# Tuning a minibinder against an Hpt domain

An arginine in a loop at the edge of the site gave this target its most recognizable feature. The target was an Hpt domain protein from Methyloligella, possibly one domain of a longer chain, and the binder was a 76-residue miniprotein.

Target sequence: MPTPSDSVRRAEAAVEALSPSFRAWLGEEVQALVEACRAAETEDFSIESRQGIYLSAHTLKGQASTLGQPQIAKLAASLCRLLGHWRPSEDYRELAAEHVAAIDGVYRRNDPEIANRLAYALVQEMNRRTDALLDAPAESE

Starting binder: PSEEELDELIDELVEAVKEAREKGNPAILAYVFLKLFKAGLKPDDEDFKRLVEAVENEDEEALEKVLKEMVERRNQ

Predicted starting complex, target first:
Amino acid sequence: MPTPSDSVRRAEAAVEALSPSFRAWLGEEVQALVEACRAAETEDFSIESRQGIYLSAHTLKGQASTLGQPQIAKLAASLCRLLGHWRPSEDYRELAAEHVAAIDGVYRRNDPEIANRLAYALVQEMNRRTDALLDAPAESE
Amino acid sequence: PSEEELDELIDELVEAVKEAREKGNPAILAYVFLKLFKAGLKPDDEDFKRLVEAVENEDEEALEKVLKEMVERRNQ
């Protein structure tokens, strides 16, 4: 059942995480996500602005693990899930912005031990809050 | 955020860490980070090291000290 390719893939991602071009590529996508979120905040998270966030989040979900940041991939997956079941409310807007802040915060860590501790905590909390929000009954605003 | 709002944030975070100690809240580090980030107090790696240590050691005085130093440094 366990796959050796997953262990090899994680080792390769760790080695490639030392590459400046991989970090720069990841950083460009994280920056695009941050900018998309800023734009969405000015538009009250309109449908078009949320699509901009989704584009960057989906790319990070699919690629960040290979680029040495598996926890960013998990945060991005949680954000994609939130956007895919969107119900307009301040709680949804705030939680989306929190996901983006979490991704940016993890990306900016230079100490790997601190990065892992922060990322683990943020993945757990973002998943927990997203589960709670998506499972809650709709409320009037 | 105003100086009063930052003082209230510090008090809120110290109380949250105290409650997390008593009830067991494994997400307390994420909570602290998200509140600080929303307030524009983006910790650097040294600040984070001190925050993590204060939270894990249940050291409310160290936590308050780091938070106050971050606020003071922002004003420079």

That arginine, target R109, met the binder's P43 and D45. The binder's second helix lay across target A101, L118 and L122, while its third reached I114 and R117.

Nothing was measured in a laboratory: the structures were predicted, and each effect was judged from the computed interface. Each candidate carried substitutions in the binder and was compared with the parent, the best design up to that point.

## 1. F37Y

Binder F37, in helix 2, rested against target A101. The model suggested that F37Y raised affinity. Tyrosine kept that contact, reached target G105 and formed a hydrogen bond with D104. Its hydroxyl probably supplied a polar partner without sacrificing the ring's packing. This candidate became the parent.

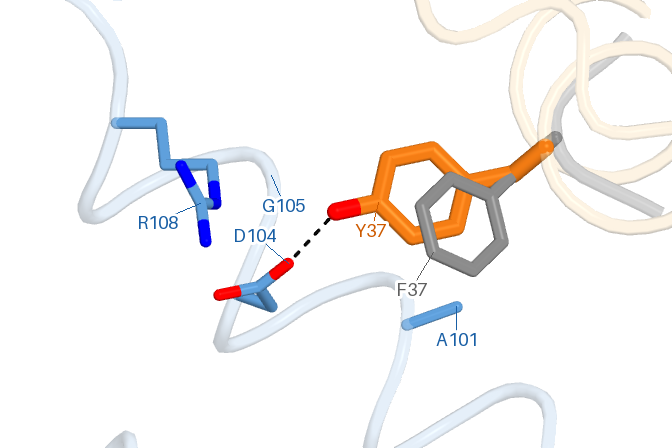
F37Y near target A101, D104, G105 and R108, with the old side chain gray, the new one orange and target residues blue. Only one of the repeated predictions is pictured each time, with dashes for its possible hydrogen bonds; a bond that most other predictions lack is treated as absent in the text.

## 2. L34R and F48D

Binder L34, in helix 2, touched target E98 and L122, while F48, in helix 3, touched R109, I114 and L118. With L34R and F48D engineered in, the binder was predicted to be a far looser partner, and the model could not place it reliably. Burying charges where hydrophobic side chains had been was a plausible cause, though the pair could not be separated. Neither was kept.

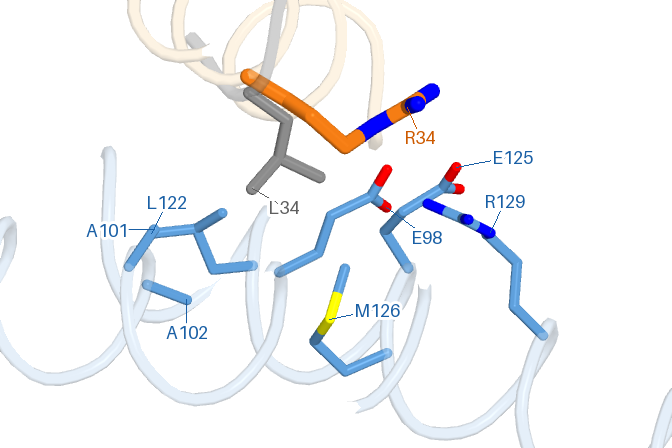
L34R beside target E98, L122 and M126.

## 3. D45Q and E56K

In helix 3, binder D45 formed a salt bridge with target R109 and hydrogen bonds to the backbone of N110 and D111. Binder E56 paired with target R117. The D45Q/E56K variant was expected to bind far worse, and no dependable complex emerged. Removing both acids, and putting a lysine opposite an arginine, may have spoiled the charge match. The parent stayed.

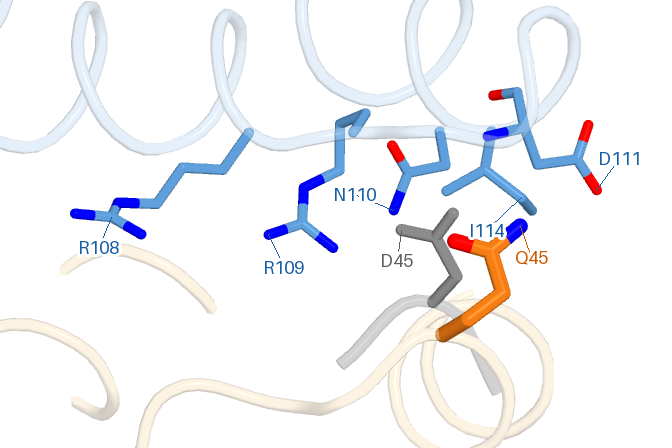
D45Q laid onto the parent's pose, near target R109, N110 and D111.

## 4. A30L and L34V

Binder A30, in helix 2, sat against target A121, L122 and E125, a turn from L34 and its contacts with E98 and L122. Together, A30L and L34V greatly worsened predicted binding, leaving the pose uncertain. Both replacements were hydrophobic, so shape was the likelier problem: leucine may have crowded position 30, or valine fallen short at 34. Both were dropped.

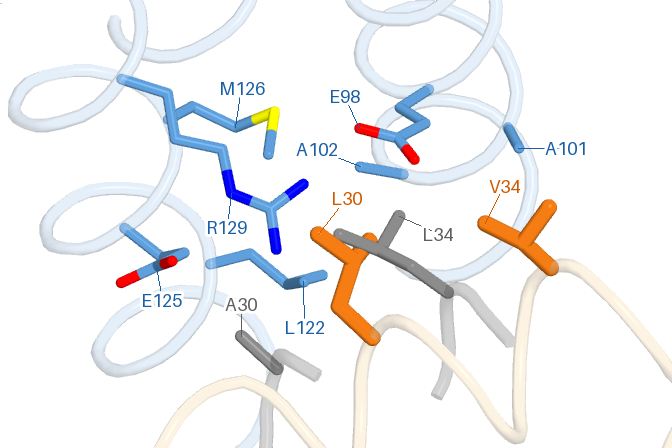
A30L and L34V among target E98, L122, E125 and M126.

## 5. A27D

Binder A27, in helix 2, only grazed target E125. The model suggested that A27D left affinity about where it was. Aspartate gained a salt bridge with target R128 but sat near the negative E125, and binder K49 lost contact with target I114. Attraction and repulsion may have cancelled. The parent was retained.

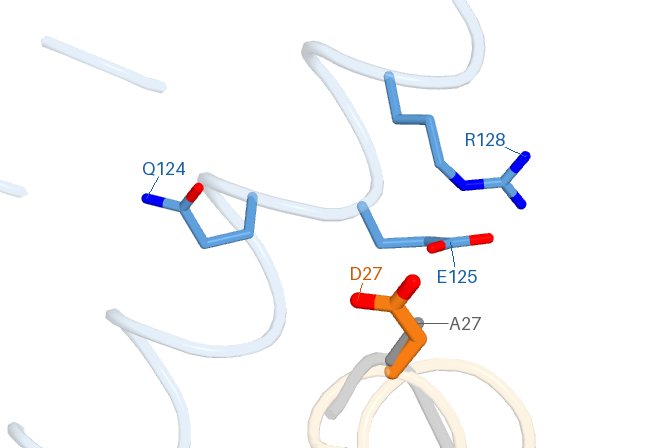
A27D near target Q124, E125 and R128.

## 6. L34Y and K49L

Binder L34 lay against target E98 and L122, and K49, in helix 3, against I114. Given L34Y and K49L, the binder became a much looser partner in the prediction. Tyrosine touched target E98 and A101 but missed L122, L49 only skimmed I114 and R117, and binder A30 lost target A121. The ring may have fitted poorly, although either substitution could have contributed. Neither went forward.

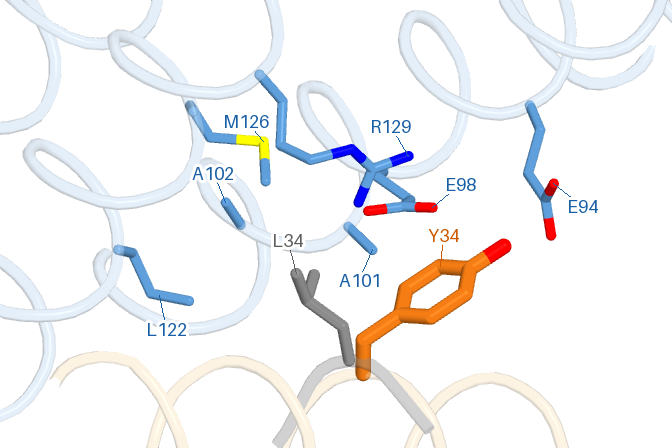
L34Y near target E98, A101 and L122.

## 7. A30K and F48L

Binder A30 faced target A121, L122 and E125, and F48 covered R109, I114 and L118. The A30K/F48L variant was predicted to bind far worse, with no trustworthy arrangement of the two proteins. Lysine may have been too long for its space, or leucine too small to replace the ring. The parent stood.

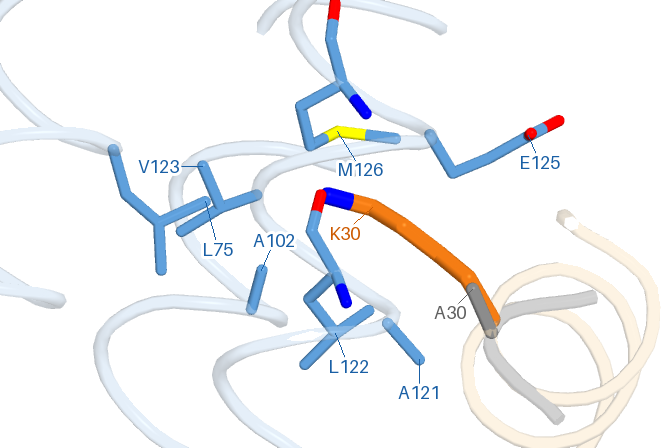
A30K laid onto the parent's pose, near target A121, L122 and E125.

## 8. L34Q

Binder L34, which spanned target E98 and L122, was changed alone. L34Q weakened modelled binding. Glutamine stayed against E98 and made a hydrogen bond to its backbone, but lost L122. The new polar bond apparently did not repay the lost hydrophobic contact, and leucine was kept.

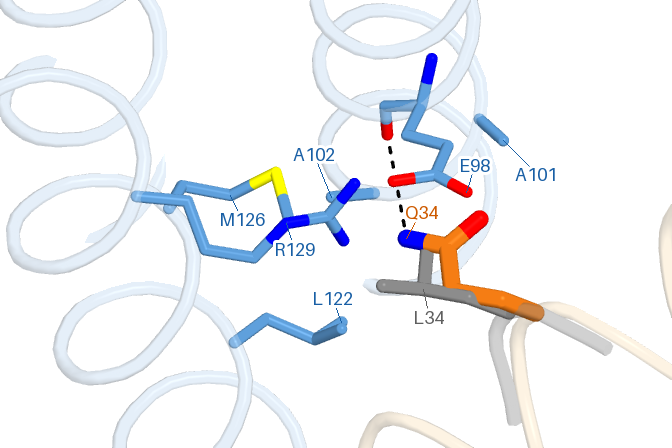
L34Q beside target E98, A102 and L122.

## 9. L34M

L34M replaced the same leucine, between target E98 and L122, with an unbranched hydrophobic residue. The model suggested lower affinity. Methionine touched target E98, A101 and A102 but, like glutamine and tyrosine, missed L122. Hydrophobicity alone seemed insufficient here, with leucine's shape better suited to reaching L122. The substitution was discarded.

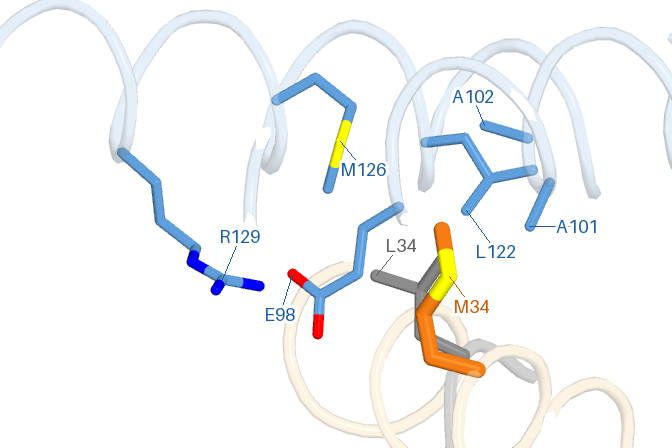
L34M among target E98, A101, A102 and L122.

## 10. D45N

Binder D45 held target R109 by a salt bridge and the N110 and D111 backbone by hydrogen bonds. With D45N, the binder was predicted to be an essentially unchanged partner. Asparagine gave up the salt bridge but hydrogen bonded to target R109, N110 and the backbone of R108 and N110. A short polar side chain apparently sufficed without the charge. The parent kept aspartate.

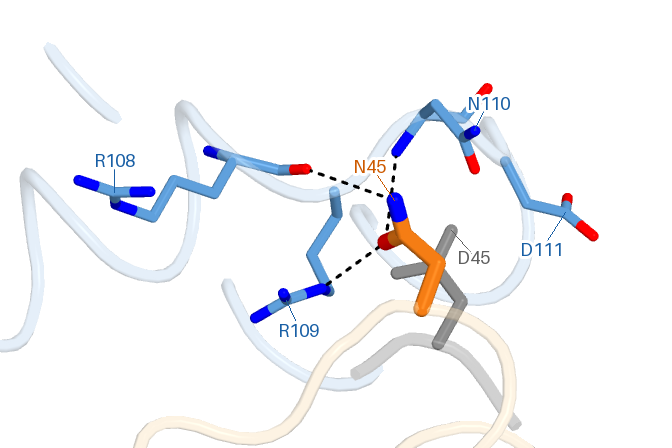
D45N beside target R108, R109, N110 and D111.

## 11. E22D and P26G

Neither binder E22, in helix 1, nor P26, in helix 2, had a consistent contact with the target. The E22D/P26G variant was expected to bind better. D22 still had no steady partner and G26 only brushed target A121, so the contacts did not explain the gain. Both substitutions entered the new parent.

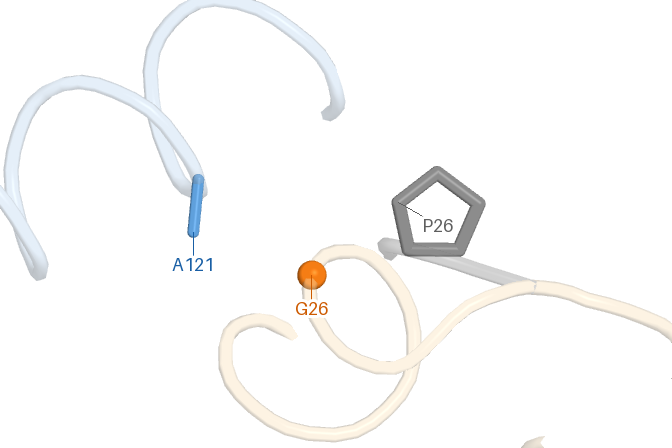
P26G near target A121.

## 12. Y37F

Binder Y37 touched target A101, D104 and G105 and hydrogen bonded to D104. Y37F, which removed its hydroxyl, worsened predicted binding. Phenylalanine retained only A101, and binder K42 no longer sat near the like-charged target R108. The decline despite that relief supported a real role for the hydroxyl in the model. Tyrosine stayed.

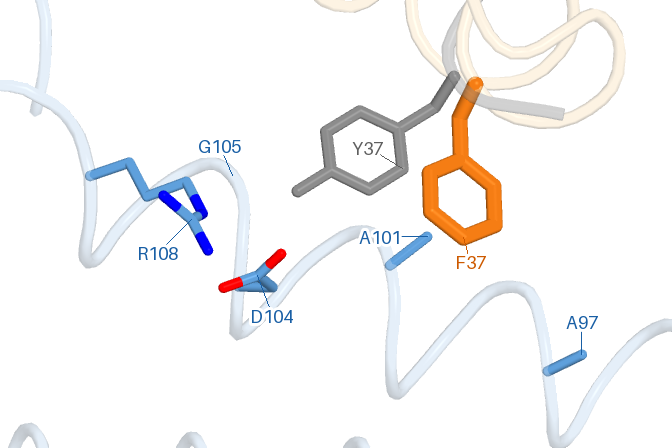
Y37F near target A101, D104, G105 and R108.

## 13. A30N and F48N

In this parent, binder A30 touched target A121 and E125, while F48 touched I114, R117 and L118. The model suggested that A30N with F48N lowered affinity sharply, and it could not settle on a complex. Polar amides were probably poor replacements against these largely nonpolar surfaces, but their separate costs were unknown. Both were set aside.

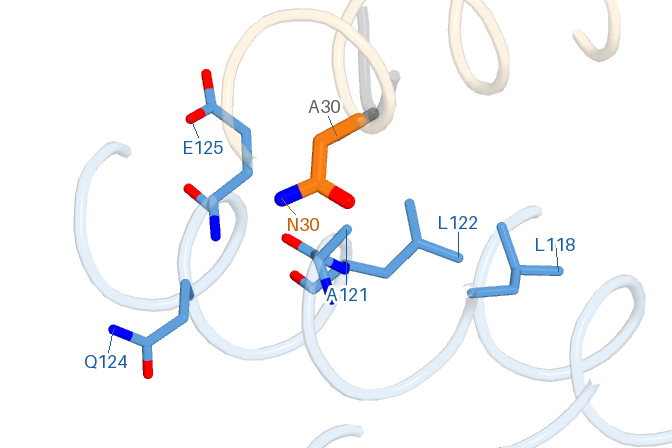
A30N laid onto the parent's pose, near target A121, L122 and E125.

## 14. P43D

Binder P43, in the loop between helices 2 and 3, made a backbone hydrogen bond to target R109. P43D produced a far looser partner in the prediction. Aspartate formed a salt bridge with R109 in place of that bond, while binder Y37 lost target G105 and binder K42 moved away from target R108. Proline's rigidity may have held the loop in a useful shape, and it was retained.

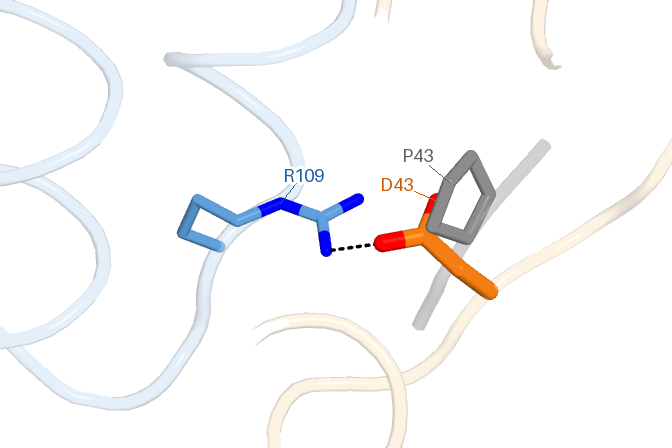
P43D beside target R109.

## 15. L29I and K42M

Binder L29, in helix 2, had no stable target contact in this parent, and the loop residue K42 lay near target R38 and R108, both positive like itself. The L29I/K42M variant was predicted to bind better. Isoleucine settled against target A121, and methionine against G105 and R108. Binder D45 gained contact with target N110, while Y37 lost G105. Added packing and reduced repulsion could both have helped, so neither substitution earned sole credit. This candidate became the parent.

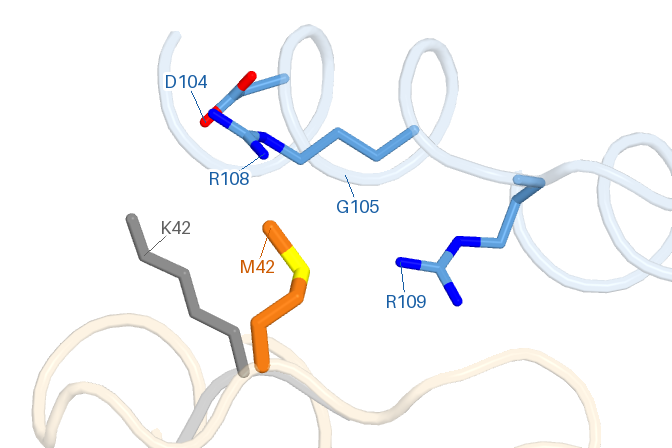
K42M near target D104, G105, R108 and R109.

## 16. A27E and K49S

Binder A27 lightly touched target E125, and K49 leaned on I114. Together, A27E and K49S left modelled binding about the same. Glutamate, like aspartate earlier, paired with target R128 while approaching E125, and serine kept only faint contact with I114. Opposing charge effects may again have balanced. The parent was unchanged.

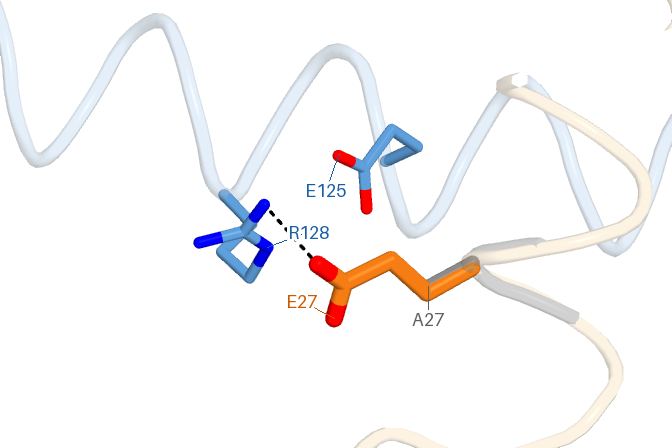
A27E near target E125 and R128.

## 17. A30K and F48M

Binder A30 lay against target L122 and E125, and F48 against I114 and L118. The model suggested that A30K with F48M left affinity far lower. Methionine preserved the ring's partners, while lysine touched target L122, E125 and M126 but approached the positive R129. Binder D45 gained target D111, but L34 lost L122 and M42 lost G105. Lysine may have pushed helix 2 out of position, though methionine could also have been costly. Neither was adopted.

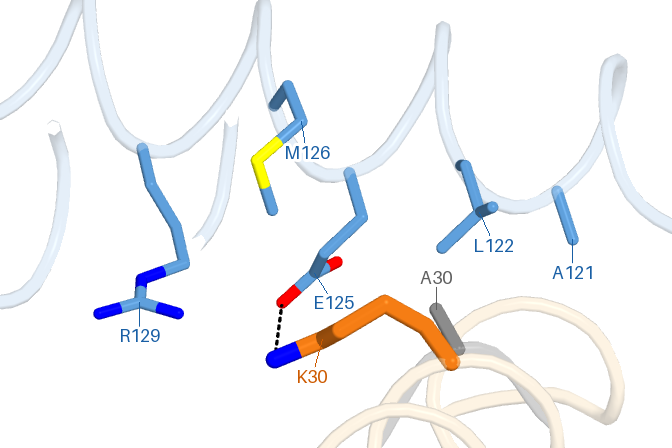
A30K among target L122, E125, M126 and R129.

## 18. I29Q and Y37F

Binder I29 rested on target A121, and Y37 on A101 and D104, with a hydrogen bond to the latter. Carrying I29Q and Y37F, the binder was predicted to be a looser partner. Glutamine only skimmed target R117, L118 and A121, and phenylalanine shifted to A97, E98 and A101. Binder K23, A30 and Y31 gained contacts with target R128, A121 and E125 respectively, but E56 lost its salt bridge to R117. Losing the hydroxyl probably contributed, as before, and glutamine's share was unclear. The parent remained.

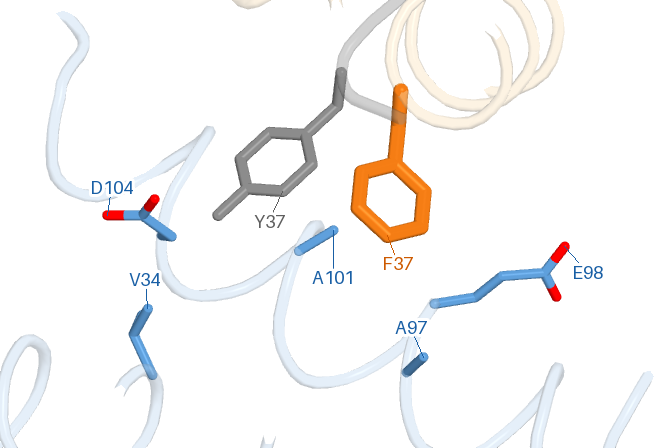
Y37F near target A97, E98, A101 and D104.

## 19. I29F and L34Y

Binder I29 touched target A121, and L34 touched E98 and L122. The I29F/L34Y variant was expected to bind far worse. Phenylalanine only grazed target L118 and L122, while tyrosine met A97 and E98 and missed L122. Binder A30 lost target L122 and E125, and Y37 lost its packing against D104. The added bulk probably unseated helix 2. Both substitutions were rejected.

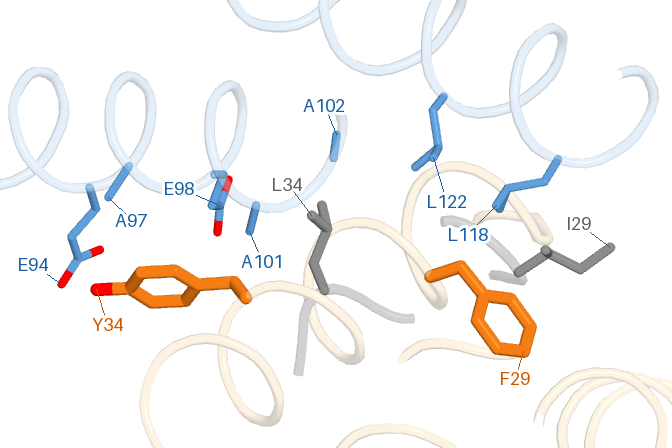
L34Y and I29F among target A97, E98, L118 and L122.

## The best design

Candidate 15 was the best overall, combining E22D, P26G, L29I, F37Y and K42M. Its interface was modelled with confidence, and its predicted binding was far better than that of the starting design.

Final binder: PSEEELDELIDELVEAVKEARDKGNGAIIAYVFLKLYKAGLMPDDEDFKRLVEAVENEDEEALEKVLKEMVERRNQ

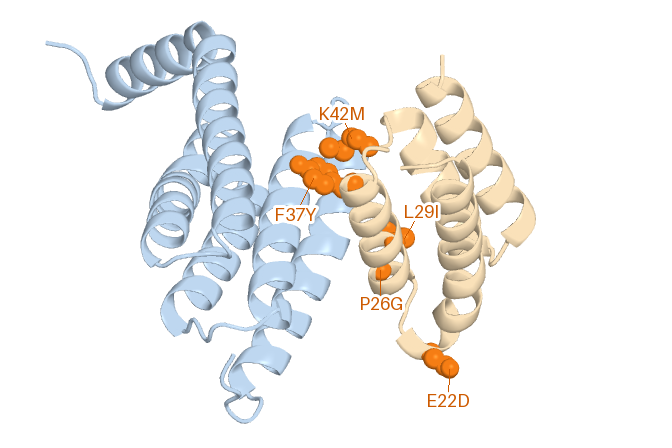
The final complex, with the target pale blue, the binder pale orange and side chains that differed from the start as orange spheres.

## What the target wanted

The predictions favored a closely fitted, mostly hydrophobic face on binder helix 2: I29 against target A121, a small A30 against L122 and E125, F33 against G105 and L118, and L34 against E98 and L122. Leucine at 34 beat both replacements tested alone. Tyrosine at 37 was preferred to phenylalanine, probably for its hydrogen bond to target D104.

Around the target's R109 loop, the predictions favored proline at binder position 43 and a short hydrogen bonding residue, aspartate or asparagine, at 45. Methionine at 42 suited the surface by target G105 and R108, though it was only tested with L29I. In helix 3, binder F48 covered target I114 and L118, and E56 paired with R117.

The predictions argued against enlarging A30 or replacing F48, although those changes always came in pairs, and against the combined D45Q/E56K change. New salt bridges were no guarantee of improvement: acids at binder position 27 brought no computed gain, and aspartate at 43 came with a large loss.